The target is glutamate 5-kinase.

Target sequence: MGIRDKVQSRLGKAFNTKLSDAVDTFTCSKVTYSGKYNPVTEQYEGEQTVTYQGRGVLFGSYQKDLVKPSDYQADDAKATVLQNEVTAEPQINDVWVTSKGNFKIINIGADPTDSIWKVQLRRA

Starting minibinder: SDAIEELMELLDELIEAYRRRDADRMEEALDELEDVFFENFDDPDDQNRFLEFVPELSGFFSSIDEEDFRSDKPSMDIAFDELKAFLEELAKNN

In silico complex, binder last:
Amino acid sequence: MGIRDKVQSRLGKAFNTKLSDAVDTFTCSKVTYSGKYNPVTEQYEGEQTVTYQGRGVLFGSYQKDLVKPSDYQADDAKATVLQNEVTAEPQINDVWVTSKGNFKIINIGADPTDSIWKVQLRRA
Amino acid sequence: SDAIEELMELLDELIEAYRRRDADRMEEALDELEDVFFENFDDPDDQNRFLEFVPELSGFFSSIDEEDFRSDKPSMDIAFDELKAFLEELAKNN
């Protein structure tokens, strides 16, 4: 078992137990295209809907951070999300549907072990 | 507070286990740190900051041979100092 798997198992146990009251779920549905642009129809071909879901501590803030992210607004939420529970890679501009409303991904990064997503969310 | 004193003691135990290359004790100490922290601190800002330490600390379980230990030690010392500073910040706010 590699280090990424160990970290993800450890955090999954915490999300299931001591953190369960702080952990919220999200879903995202988005349209992707696998085909070529058709200049006659002015549309991309191969339209597909991709849906993914996950969970995390979604509603922290950046108020205690010494360095704010570059496109920062005061009501942005700082989210910690476990990577192995999300079936697609979240992208900037994806909209997450949560228990507290809809949030758009402004920025996303990972920790050095590639175990969590660190996500800047903005109410949409 | 009593919770923060316990967290500081557990951090010392984690550091000592790392120095002895005792992976089982490191894992136990980190489990105890997580349990005490999440039972006593419910501010999502603090929870998210603590969660950033967990992947980094867990990574040191793989540093049990001497070559990996020597190459990882500068980064591990920084992680321990940063976690200690975080706990000291919590103590000032409580």

All structures here are models, and every effect on binding is a computed estimate that no experiment has tested.

We begin with L14→I and Q47→I in the binder, and the predicted outcome for engagement of the target is an improvement. Position 14, in helix 1, makes no steady target contact with either side chain. In helix 3, Q47 lies against the target's L19, while isoleucine reaches both L19 and V57. A branched hydrocarbon probably suits these nonpolar neighbors better than an amide does, though the two substitutions are not tested apart. Both carry forward into the parent, the best design so far, on which the next step builds.

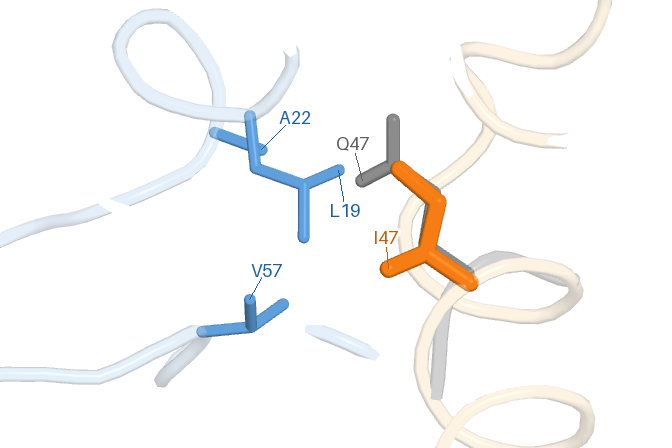
Q47→I near the target's L19, A22 and V57, with the old side chain gray, the new one orange and target residues blue. Only one of the repeated predictions is pictured each time, with dashes for its possible hydrogen bonds; the text follows the consensus of the predictions, so the two can differ.

Next come E39→R and D46→K, and this variant's predicted affinity decreases. The binder's E39 forms a salt bridge with the target's K18, and its D46 forms one with the target's K64. R39 finds no steady partner, and K46 puts a positive charge beside K64, which also loses its bridge to the binder's D43. Reversing the charges that face these lysines is the likely cost. The parent stays.

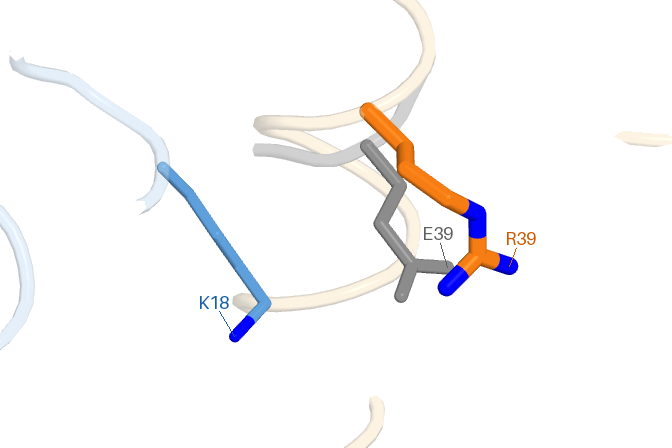
E39→R beside the target's K18.

After N48→M and R49→D, the modeled affinity is much lower. The binder's N48, in helix 3, hydrogen-bonds to the target's T80 and to the backbone of its K78. Methionine lies against the target's L19, V57 and T80 but makes neither bond. D49 gives up arginine's contact with the target's K64, and the binder shifts position. Losing the polar anchor at 48 may explain much of the drop, and we keep neither substitution.

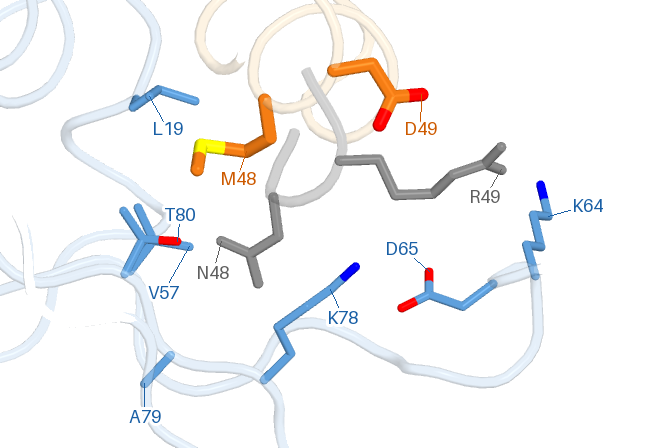
N48→M and R49→D, with the target's L19, V57, K64, K78 and T80.

Here is the prediction for L30→A with L51→F: binding is down. Alanine loses the contact that the binder's L30 makes with the target's R10. Phenylalanine keeps leucine's partners on the target, L19 and T80, and adds L11, F15 and V57. Yet the binder's E52 and P55 slip off the target's K118 and T113. The ring may displace its neighbors, or L30 may be missed. Either way, a wider reach at 51 does not earn the pair a place.

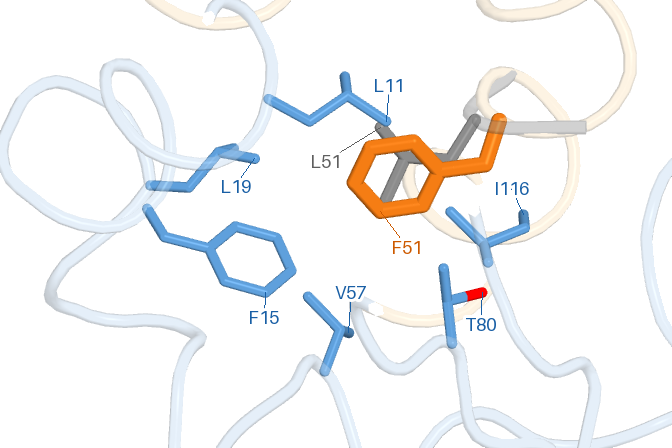
L51→F among the target's L11, F15, L19, V57 and T80.

With L51→V and F61→L, the modeled binder appears to hold the target about as tightly. Valine trades the target's L19 and T80 for L11, and leucine at binder position 61 loses the ring's contact with the target's K6. This suggests that both positions tolerate a smaller nonpolar side chain. With no gain, the parent stands.

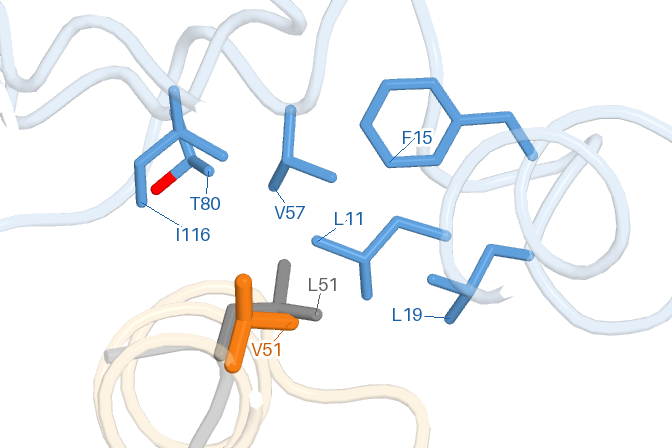
L51→V among the target's L11, F15, L19, V57 and T80.

Now take P44→L and N48→H, a variant predicted to bind about as tightly as the parent. The binder's P44 only grazes the target, whereas leucine rests on the target's F59. Histidine preserves both of asparagine's hydrogen bonds and adds others to the target's backbone at V57 and G60. Meanwhile, the binder's E52 loses its salt bridge to the target's K78, and its I47 leaves the target's V57. Gains and losses may cancel, and the pair is set aside.

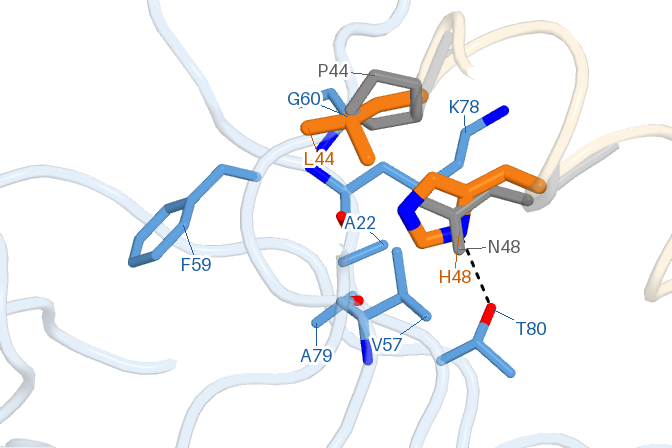
N48→H and P44→L, with the target's V57, F59, G60, K78 and T80.

For D31→E with N48→M, the computed outcome is a loss of binding. Glutamate at binder position 31 keeps the salt bridge to the target's R10 and adds one to its K6. But methionine again forfeits the hydrogen bonds at 48, and again the binder shifts. Seeing this with two different companions points toward methionine as the cause. The parent is unchanged.

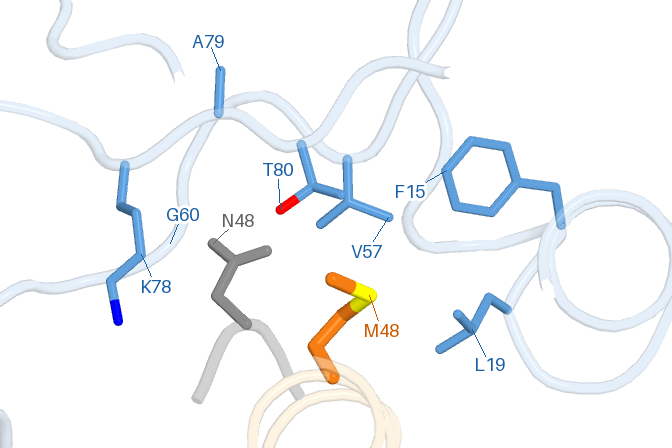
N48→M, with the target's L19, V57, K78 and T80.

The variant carrying L30→G and L51→F has decreased predicted affinity. Glycine loses the contact with the target's R10 and may also loosen helix 2. F51 touches the target's L11, F15, L19 and T80, but the binder's E52 leaves the target's K118 and sits near the like-charged D65. Since both phenylalanine variants also lack L30, we cannot divide the blame. We drop this pair too.

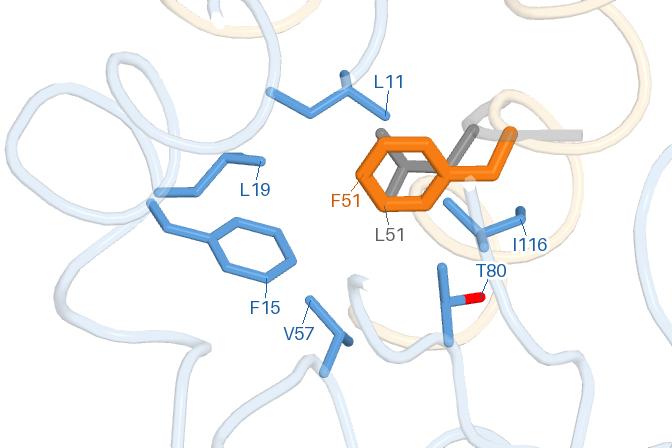
L51→F, with the target's L11, F15, L19 and T80.

After D35→Q and D45→Y, the expected affinity is lower. Neutral glutamine loses the salt bridge from the binder's D35 to the target's K18. The binder's D45 hydrogen-bonds to both the side chain and backbone of the target's S61, while tyrosine merely leans on G60 and S61. The bridge from the binder's D43 to the target's K64 also disappears. Surface contact seems a poor exchange for these polar interactions, and the parent remains.

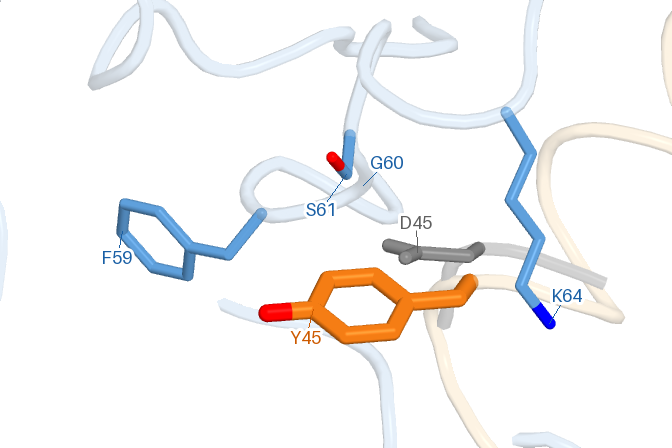
D45→Y beside the target's F59, G60, S61 and K64.

The computed call for D45→N with N48→Y is that binding is sharply down. The model cannot place this binder reliably, so there are no new contacts to interpret. We can say only that two of the parent's hydrogen-bonding residues change together, one losing its charge and the other becoming much bulkier. Neither substitution is kept.

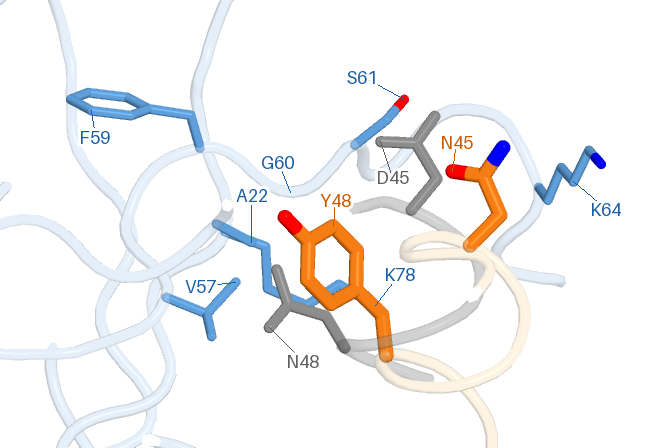
N48→Y and D45→N, with the target's V57, G60, S61, K64 and K78.

With E28→S and N48→Q, the binder is predicted to hold the target less tightly. Binder position 28 has no steady target contact before or after. Glutamine at 48 bonds to the target's backbone at V57 and K78 but misses T80, and the binder's E52 loses its bridge to K78. An amide just one carbon longer seems to fit this site less well. We stay with the parent.

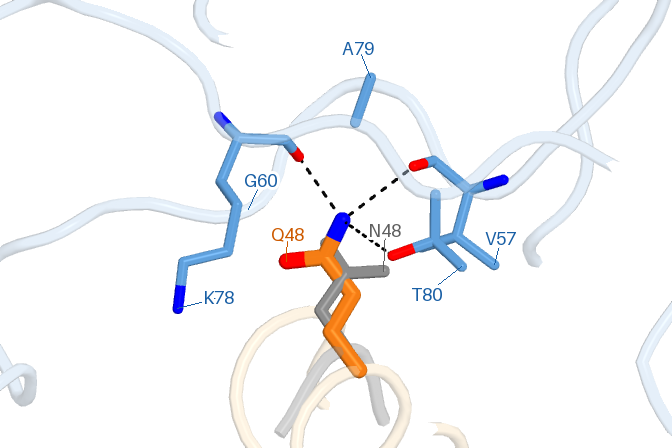
N48→Q near the target's V57, K78 and T80.

The F38→K and D45→E variant may well bind far less tightly than the parent, according to the model. No dependable bound arrangement emerges, so contacts cannot explain the result. In the parent, the binder's F38 covers the target's A14, K18 and L19, plausibly a poor place for a positive charge. Glutamate may also be too long for aspartate's bonds to the target's S61. Both are discarded.

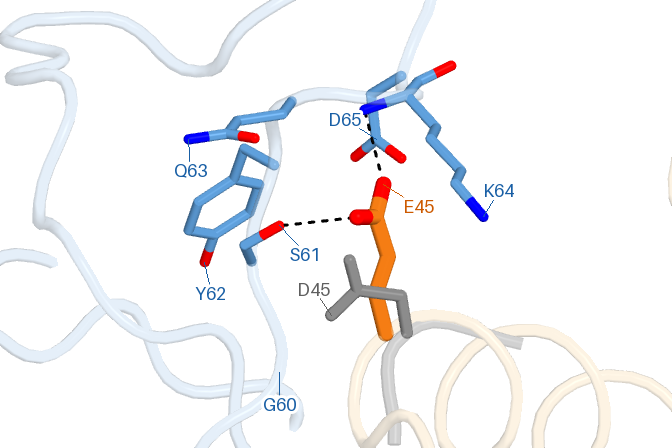
D45→E near the target's G60, S61 and K64.

For N48→Y with R49→K, the predicted outcome is a large loss. Tyrosine touches only the target's G60, abandoning K78 and T80. Lysine at binder position 49 leaves the target's K64 and just brushes D65. The binder's D35 and D43 lose salt bridges, and its D45 loses a hydrogen bond. Both tyrosine variants at 48 fare badly, which suggests the ring is too large here. The parent holds.

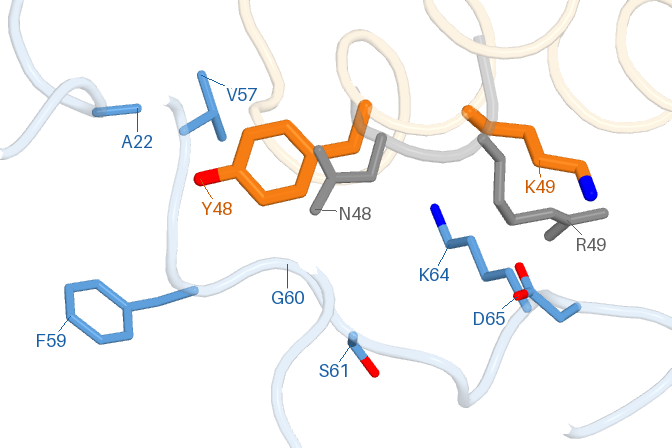
N48→Y and R49→K, with the target's V57, G60, K64 and D65.

We turn to P44→L with G59→L, and the modeled affinity increases. In the parent, both binder residues only skim the target. L44 now rests on the target's A22 and F59, and L59 on its P112 and T113. These leucines probably fill unused space toward either end of helix 3, and replacing glycine may steady the helix. Neither is tested alone, and both enter the parent.

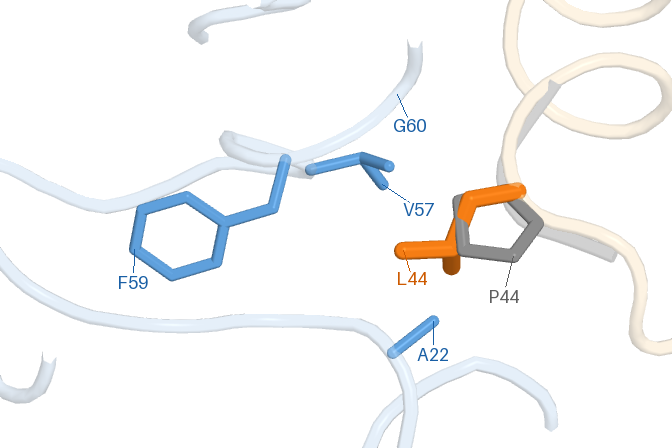
P44→L near the target's A22, V57, F59 and G60.

After E28→S and S58→Q, the predicted affinity is higher. Binder position 28 still has no steady target contact. Serine at 58 makes only glancing contact in this parent, while glutamine lies along the target's K6 and V7 and hydrogen-bonds to its R10. The binder's V54 and L59 also gain contacts, with the target's R10 and I3 respectively. Glutamine's reach is the likelier explanation, although S28 could help indirectly. Both carry forward.

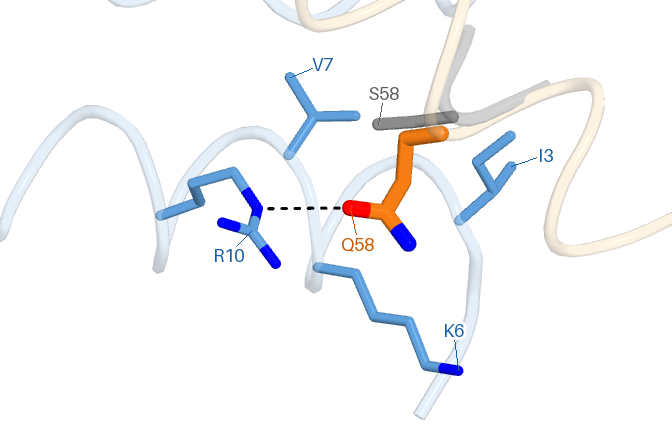
S58→Q among the target's I3, K6, V7 and R10.

The prediction for E39→S with S62→E is that binding is roughly flat. Serine at binder position 39 gives up the salt bridge to the target's K18. Glutamate at 62 touches the target's I3 and bridges to its K6, while the binder's E27 loses its bridge to the target's R10. These exchanges may balance out, and the parent is retained.

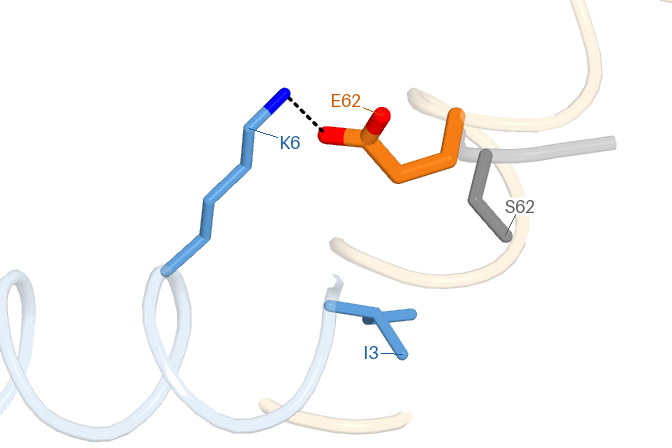
S62→E beside the target's I3 and K6.

That parent is the best design overall, carrying L14→I, E28→S, P44→L, Q47→I, S58→Q and G59→L. It is predicted to bind far better than the starting design, with a confidently modeled interface.

Final sequence: SDAIEELMELLDEIIEAYRRRDADRMESALDELEDVFFENFDDLDDINRFLEFVPELQLFFSSIDEEDFRSDKPSMDIAFDELKAFLEELAKNN

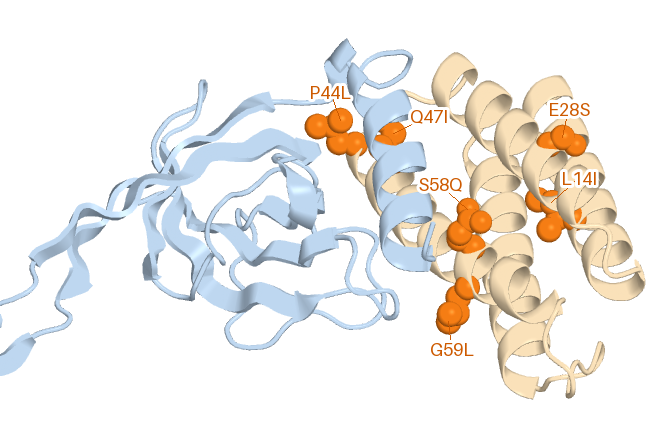
The final complex, with the target pale blue, the binder pale orange and side chains that differ from the start as orange spheres.

So what does this target want? The predictions favor a binder whose helix 3 lays nonpolar side chains along it: leucine at 44 against the target's A22, V57 and F59, isoleucine at 47 against L19, and leucine at 59 against I3 and T113. Between them, the binder's L51, V54 and P55 continue the stripe, with valine apparently tolerated at 51. Glutamine at 58 adds both packing and a hydrogen bond to the target's R10.

They also favor keeping two short polar anchors: aspartate at 45 for the target's S61, and asparagine at 48 for its T80 and K78 backbone. Histidine, the only replacement at 48 seen to keep both bonds, is also the only one whose variant holds level.

Around these, the models favor acids facing the target's basic residues: the binder's E27, D31 and E34 at R10, D35 and E39 at K18, D43 and D46 at K64, and E52 at K78. E39 looks negotiable, at least alongside a new bridge elsewhere. The binder's L30 and F38 supply the packing from helix 2.

The predictions argue against positive charges facing the target's K18 and K64, against replacing the binder's D45, against methionine, glutamine or tyrosine at 48, and against shrinking 30 while putting phenylalanine at 51. Because every substitution comes with a companion, these preferences remain inferences from pairs.